# Designing a minibinder for a Parcubacteria glycosyltransferase

How can a small helical protein grip a surface that mixes acidic side chains, nonpolar patches and exposed backbone? Each calls for different chemistry from the binder. Here the target is a family 1 glycosyltransferase from the Parcubacteria group, possibly a single domain of it, and the binder has 64 residues. All structures and binding effects below come from computation, not from experiment.

Target sequence: MTIGIDIRVLTRGTRTGVEEYTINLLSRLLRLNQNINFKLFFNAFNKTKINYDWAGLHNVKLREFRIPNRFLFISARYFNFPKIDRLLGGADIFFNPHFFSAPISKKAKKVMTFHDLSFKLHPELFSWRKRAWQRFLMNAKKEARSSDKIIAVSESTKQDLVDLYKIDPEKIKVIYSGVGEEFIKMSDFECRMSNIAQKYHLPKRYILYFGTIEPRKNIFGLIKAFELLKEKNKDFKNVSLVIGGGRGWLFKEIFEAAEKSKYAKQIIFTGFVSPEDKVYLYNLAELFVYPSFFEGFGFPPLEAMACGVPTITSNTSSLPEIAGEAAIMIDPYDIEELAWAMEKILSDSSLSKEMSKRSLERAKIFSWDKCAKETLDFLTS

Starting binder: SRLERRFRRFYKRFKRLYKRLKRSFFDRHSGNGRGYSKFFRFQAFFIRLLRFLRRLYYRLFIRR

The predicted pose of the binder on its target:
């Protein structure tokens, strides 16, 4: 049996949610059955090295191409060419961990993961360049309809596929992502010995957000809720807001709001945080807040929960099914509700300890090993 | 449409009611593990209702 896998998402070196999914899934999936031959489709016009140990496995064949990316996307989108499974030298099954246009011959079963339909549901949250890319170079509906099987990363994503694209629910399986095993609750001593607070200039007490800086994440609303919290209660005078993550798009207004704030010196943007440092940022935080308008899955809340950090999330999309009964959930459009939730957790150590306990237990449900096993079983069934 | 506007008004009123009930429920049950458990179950129940209403809205008023 031969499975072709599209790994085009891995050409950049950045670590978006889709790249995180693909790296973690493949590092386990490719090792589950030595009798399955995997062919990886990699396309980069410029020479780019693949630095993953699983690319050298005996049952794995990396097939590198140098097709100009725009030509490949245009040809795939509008001319249904080239057939990616044929470029690989044949495959019984072709798996795409993202809905890039992927023409597949009729001899191969096409399986695709859908992370979210946020571009369809909330186009106003994306730049015009991002919207043009989605409109003219991607065709998520066509990819969903032409796929023989679909993996949805959440029930929320499955429902969107059914409701918006009218996809037969029988061809969709919900397979939750995992959480990195490095995300654990650490002792205070371990965190202090790490020197991470010095490296990122972290304050002694902080509320943490972690993720790409973009409108969908509602960082503007987070800043406004933080201001409201600080104005209403002097007990939190020494509490800061730490915003971890790199710049996405439409981020100028977010930075301007922070700069114009009365509390600007207590709103800290770390920039990019290396993967090995993230666990310390979570463990040093008093509270994690993730007030996104929409998510397909939500890795940062899950990571925070795996570290035992009391967590506030939005009550929308996938976030309730990820957090379960471990988080306080709020309307992302209600700044006062967000500030209220922050205050309750910061002012009540009994609540904070209970939420930490619930978060650790909830996070155990999510495993990359489980995700990989369920994915391989679904691919081959 | 008139039905869509009525639905949106109902949904906004429902969210305001839920917010008030949630806070009242939290204040009555805070301070111990059993009370927090009741709060989180209450929250989960109403989030399922919110999800149902959002899905109903898409089914009735959104053409895709």
């Amino acid at each position: 049996m031969t499975i072709g896998i599209d790994i085009r998402v891995l050409t950049r070196g950045t670590r978006t949610g889709v790249e995180e999914y693909t790296i973690n899934l493949l590092s386990r999936l490719l090792r589950l059955n030595q009798n399955i031959n995997f062919k990886l489709f990699f396309n980069a016009f410029n020479k780019t090295k693949i630095n993953y140990d699983w690319a050298g496995l005996h049952n794995v064949k990396l097939r590198e191409f140098r097709i100009p990316n725009r030509f490949l996307f245009i040809s795939a989108r509008y001319f249904n060419f080239p057939k990616i499974d044929r470029l690989l030298g044949g495959a019984d099954i072709f798996f795409n961990p993202h809905f890039f246009s992927a023409p597949i011959s009729k001899k191969a079963k096409k399986v695709m993961t859908f992370h979210d339909l946020s571009f369809k549901l909330h186009p106003e949250l994306f730049s015009w360049r991002k919207r043009a890319w989605q409109r003219f170079l991607m065709n998520a509906k066509k990819e969903a309809r032409s796929s023989d099987k679909i993996i949805a990363v959440s029930e929320s994503t499955k429902q969107d596929l059914v409701d918006l694209y009218k996809i037969d629910p029988e061809k969709i399986k919900v397979i939750y992502s995992g959480v990195g095993e490095e995300f654990i609750k650490m002792s205070d001593f371990e965190c202090r010995m790490s020197n991470i607070a010095q490296k990122y200039h972290l304050p002694k007490r902080y509320i943490l957000y972690f993720g790409t800086i973009e409108p969908r994440k509602n960082i503007f609303g987070l800043i406004k809720a933080f201001e409201l919290l600080k104005e209403k209660n002097k007990d939190f005078k020494n509490v800061s807001l730490v915003i971890g993550g790199g710049r996405g798009w439409l981020f100028k207004e977010i930075f301007e709001a922070a700069e114009k704030s009365k509390y600007a010196k207590q709103i800290i943007f770390t920039g990019f945080v290396s993967p090995e440092d993230k666990v310390y940022l979570y463990n040093l935080a008093e509270l994690f807040v993730y007030p996104s308008f929409f998510e397909g899955f939500g890795f940062p809340p899950l990571e925070a929960m795996a570290c035992g950090v009391p967590t506030i999330t939005s009550n929308t999309s996938s976030l309730p099914e990820i957090a379960g009964e471990a988080a306080i959930m709020i309307d992302p459009y209600d700044i006062e509700e967000l500030a209220w939730a922050m205050e309750k957790i910061l002012s009540d150590s009994s609540l904070s300890k209970e939420m930490s306990k619930r978060s650790l237990e909830r996070a155990k449900i999510f495993s990359w090993d489980k995700c990989a096993k369920e994915t391989l079983d679904f691919l081959t069934s | 449409s008139r039905l869509e506007r009525r639905f949106r008004r109902f949904y906004k009123r429902f969210k305001r009611l839920y917010k008030r009930l949630k806070r009242s429920f939290f204040d009555r049950h805070s301070g111990n593990g059993r009370g927090y458990s009741k709060f989180f179950r209450f929250q989960a129940f109403f989030i399922r209702l919110l999800r149902f209403l959002r899905r109903l809205y898409y089914r009735l008023f959104i053409r895709r």

Every mutation is in the binder, and each design is built on and compared with the best design so far.

## 1. Y36Q

What happens when glutamine replaces this helix 2 tyrosine?

Result: The design ranks worse. Y36 hydrogen-bonds to target D348 and lies against S350, L351 and E354. Q36 keeps only the L351 and E354 contacts, probably because it lacks the ring's reach and breadth.

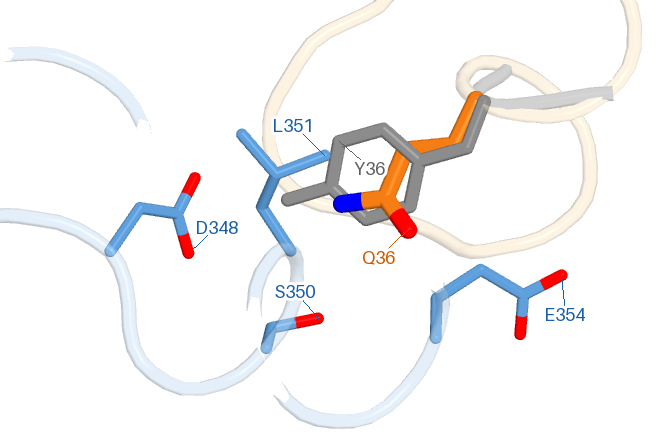
Y36Q beside target D348, S350, L351 and E354, with the old side chain gray, the new one orange and target residues blue. Only one of the repeated predictions is pictured each time, with dashes for its possible hydrogen bonds; some don't hold up in repeat predictions, and the text doesn't count them.

## 2. K15H+K19R+R51H

How does the binder respond to changing basic residues on both helices?

Result: It underperforms in silico. Histidine is mostly uncharged, and the salt bridges from binder K15 to target D331 and from binder R51 to target E321 disappear. R19 still pairs with target D334, but no longer with E336. Lost charge pairing is a plausible cause, though no single mutation can be blamed.

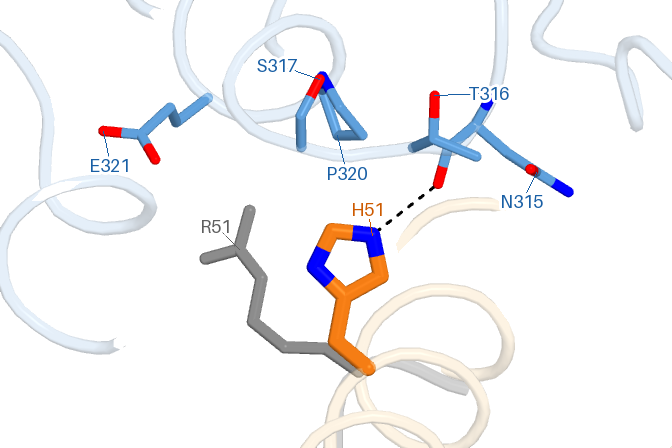
R51H near target N315, T316, S317, P320 and E321.

## 3. Q43Y

What does tyrosine do in place of this helix 2 glutamine?

Result: The calculation strongly disfavors it. Q43 hydrogen-bonds to the backbone of target A327 and M329, whereas Y43 bonds only to M329. Binder F40, I47 and R51 also lose contacts, suggesting that the bulky ring disturbs how the helix sits.

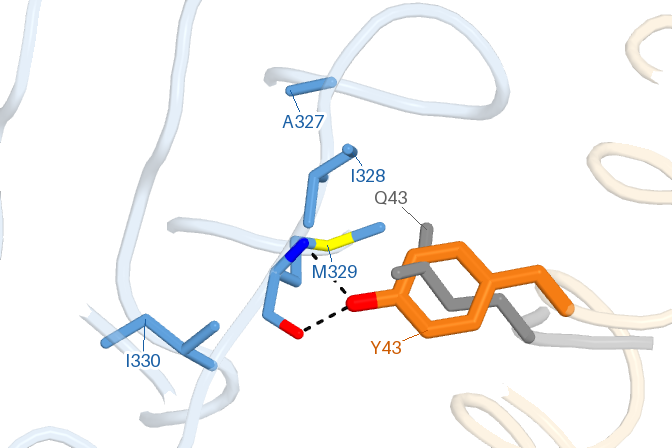
Q43Y against target A327, I328, M329 and I330.

## 4. F40R

What follows from exchanging a helix 2 phenylalanine for arginine?

Result: A much weaker binder is expected. F40 nestles among target E325, A327, I328, M355 and R358. The mutant cannot be placed reliably on the target, so its contacts are unknown. A positive charge probably suits this partly nonpolar site poorly, especially beside R358.

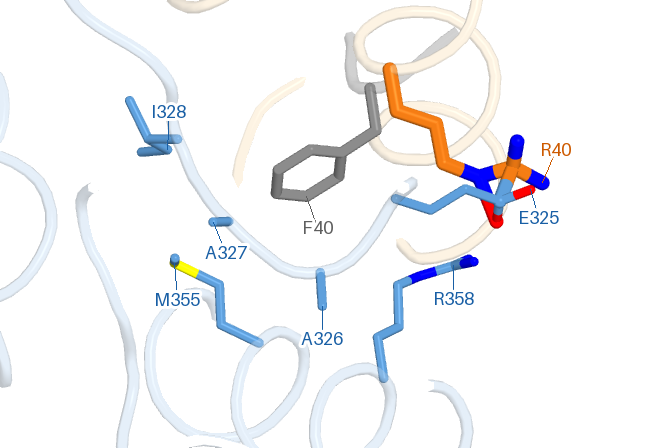
F40R with target E325, A326, A327, I328, M355 and R358.

## 5. R23F

How does phenylalanine compare with arginine at this helix 1 position?

Result: It outperforms arginine in silico, and this becomes the best design so far. R23 forms a salt bridge with target E336 and touches W340. F23 gives up the bridge and rests against E337 and W340. An aromatic partner for the tryptophan seems to be worth more here than the charge pair.

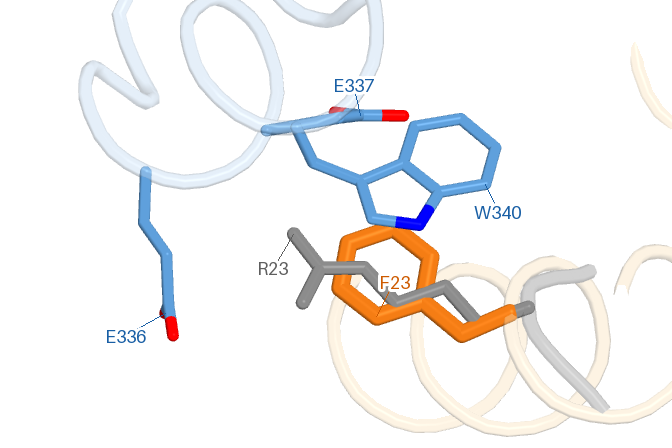
R23F beside target E336, E337 and W340.

## 6. L17F+S37A+R51Q

What is the effect of one mutation in helix 1 and two in helix 2?

Result: The design ranks better, and all three are carried forward. Position 17 has no lasting target contact before or after. A37 loses the serine's hydrogen bond to target R358. R51, which by now bonds to the backbone of target E155, touches S156 and pairs with E321, gives way to a glutamine that only grazes S317 and P320. These contacts do not explain the gain, and no mutation can be credited alone.

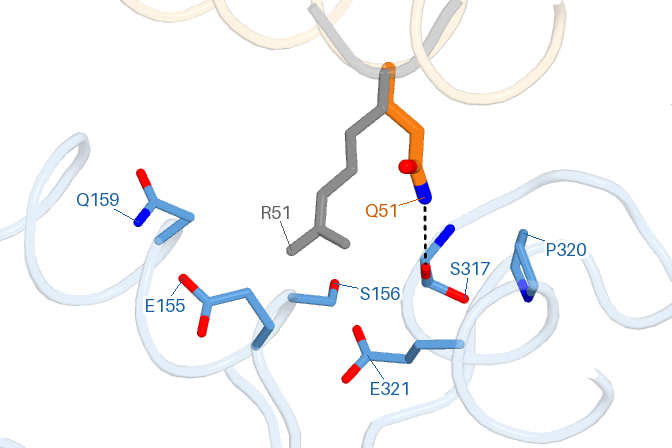
R51Q near target E155, S156, Q159, S317, P320 and E321.

## 7. R8K

Does it matter which basic residue sits here in helix 1?

Result: The ranking hardly moves, and R8 stays. Neither side chain engages the target consistently, and the charge is preserved.

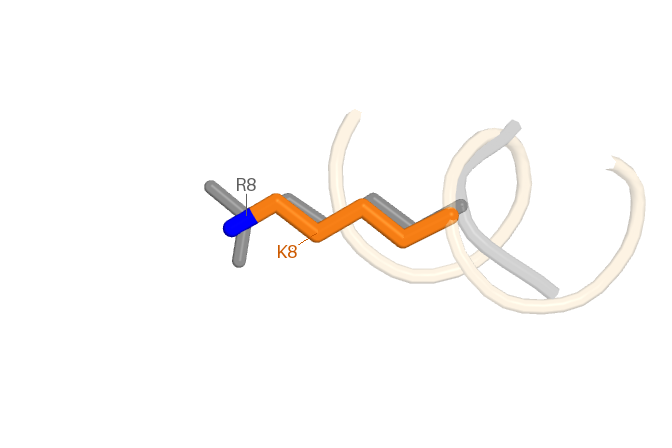
R8K, with no target residue close enough to draw.

## 8. K19N+A44E+I47N

How do these polar replacements across both helices fare?

Result: They rank far worse. N19 trades the lysine's salt bridges with target D334 and E336 for a hydrogen bond to D334. E44 brings negative charge close to target E325. I47 sits against target N315, P320 and M329, while N47 merely brushes N315 and M329. Any of these changes could contribute.

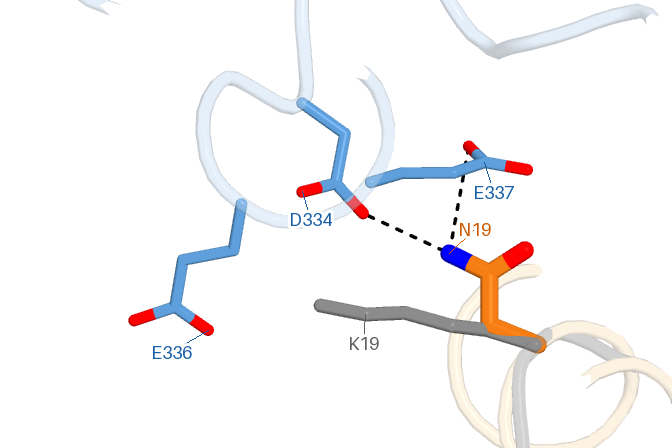
K19N beside target D334, E336 and E337.

## 9. Y58K

What happens when a tyrosine late in helix 2 becomes lysine?

Result: Predicted binding is about the same, so Y58 is kept. K58 still touches target L121 and gains a salt bridge with D160. However, binder R55 loses its own bridge to D160 and its hydrogen bond to the S156 backbone, so gain and loss may cancel.

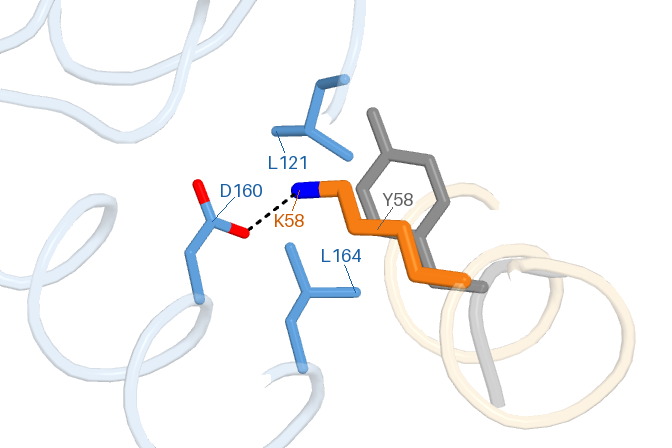
Y58K near target L121, D160 and L164.

## 10. F26I+I47N+R55Y

What comes of changing an aromatic, an aliphatic and a basic residue together?

Result: The combination is heavily disfavored by the calculation. I26 keeps the phenylalanine's contacts with target W340, K344 and L351, but N47 retains only M329. Y55 just skims target Q159 and D163, losing the arginine's salt bridges to D160 and D163 and its bond to the S156 backbone. The helix 2 losses look the likelier cause, though the smaller I26 may also matter.

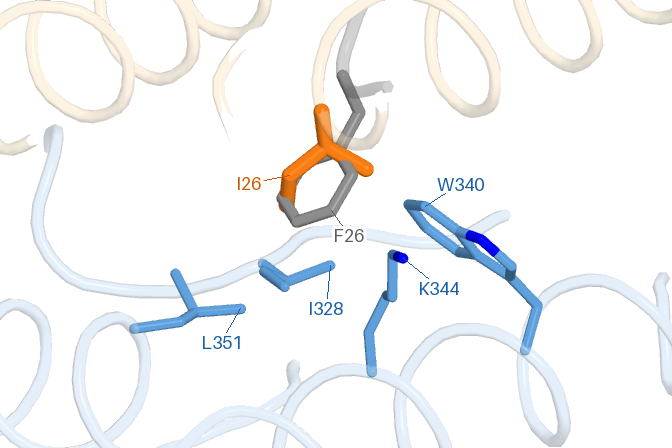
F26I against target I328, W340, K344 and L351.

## 11. Y18L

How does leucine compare with this helix 1 tyrosine?

Result: The two rank about equally, and Y18 remains. Neither holds a persistent contact with the target, so the ring appears to add little to the interface.

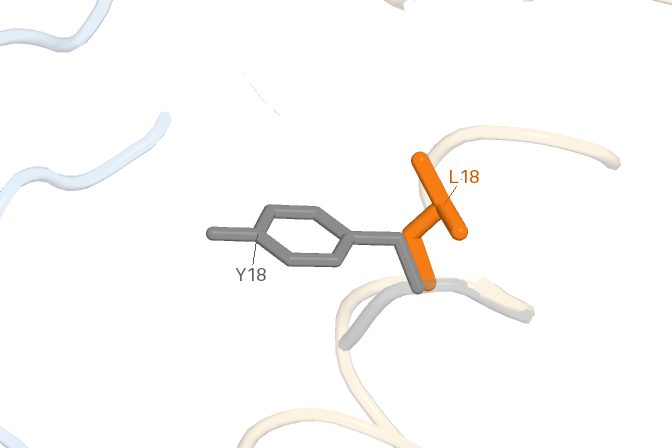
Y18L, with no target residue near enough to show.

## 12. L49I

Does moving a side-chain branch in helix 2 make a difference?

Result: The calculation shows no real preference, leaving L49 in place. Both residues are nonpolar and equal in size, and neither stays in contact with the target.

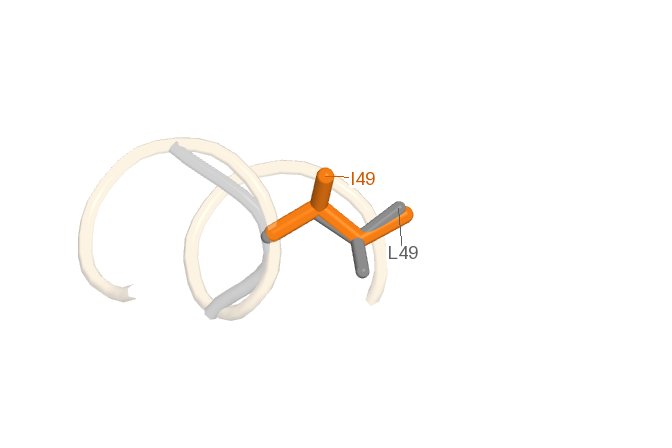
L49I, with no target residue within drawing range.

## 13. I47T

What does threonine do in place of this helix 2 isoleucine?

Result: It performs about as well in silico, and I47 is retained. T47 keeps the contact with target P320 but loses N315 and M329, while binder R54 settles against N315. Threonine's similar branching may help it substitute. This tolerance cautions against blaming I47N alone in designs 8 and 10.

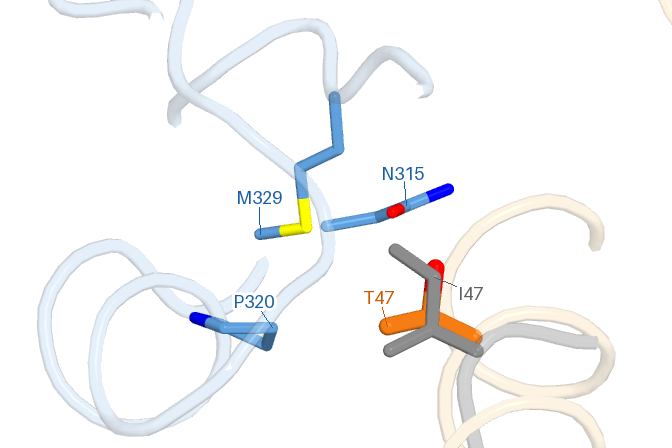
I47T beside target N315, P320 and M329.

## 14. F23Y

What changes when this helix 1 ring gains a hydroxyl?

Result: The ranking is essentially unchanged, so F23 stays. Y23 keeps the contact with target W340 and shifts from E337 to E336, with which it forms a hydrogen bond. The bond brings no clear benefit, consistent with the ring being what counts.

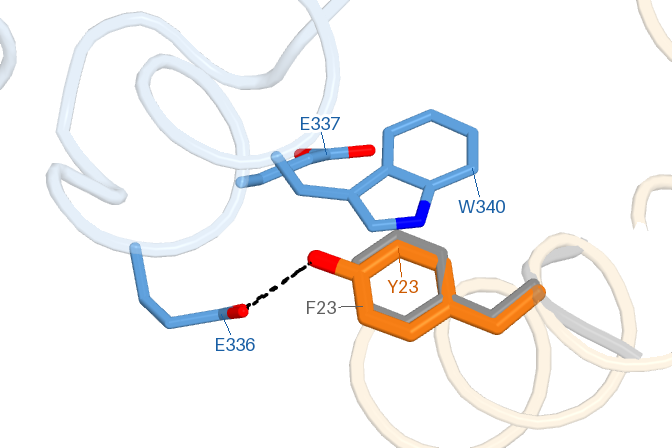
Y23 replacing F23 beside target E336, E337 and W340.

## What this target wants

The best design overall is design 6, which carries L17F+R23F+S37A+R51Q. It ranks better than the start, and its interface is modelled with confidence.

Final binder: SRLERRFRRFYKRFKRFYKRLKFSFFDRHSGNGRGYAKFFRFQAFFIRLLQFLRRLYYRLFIRR

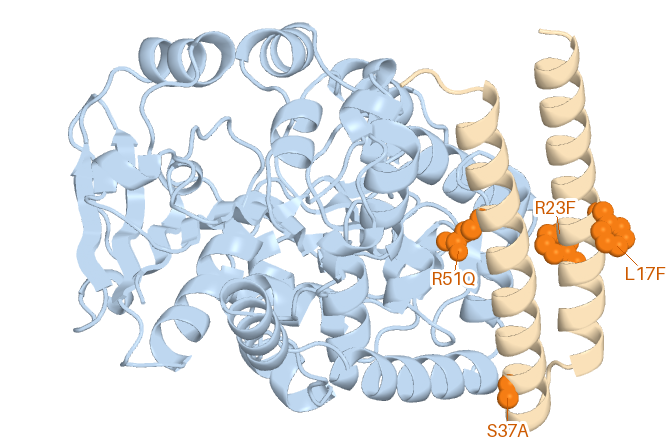
The final complex, with the target pale blue, the binder pale orange and side chains that differ from the start as orange spheres.

On helix 2, the predictions favor F40 against target A327 and M355, a slim hydrogen-bonding Q43 along the A327 and M329 backbone, and Y36 reaching D348. Position 47 accepts isoleucine or threonine beside target P320. On helix 1, they favor phenylalanine or tyrosine at position 23 against target W340, which binder F26 also contacts.

Basic residues meet the target's acids: binder K15 pairs with D331, K19 with D334 and E336, K22 with E337, R55 with D160 and D163, and R59 with D163. Keeping them is prudent, although K15, K19 and R55 are changed only in combinations, and K22 and R59 are untested. Positions 8, 18, 49 and 58 tolerate the replacements tried.

The calculations argue against arginine at 40, tyrosine at 43 and glutamine at 36. More tentatively, they suggest avoiding asparagine at 47 and an acid at 44, next to target E325.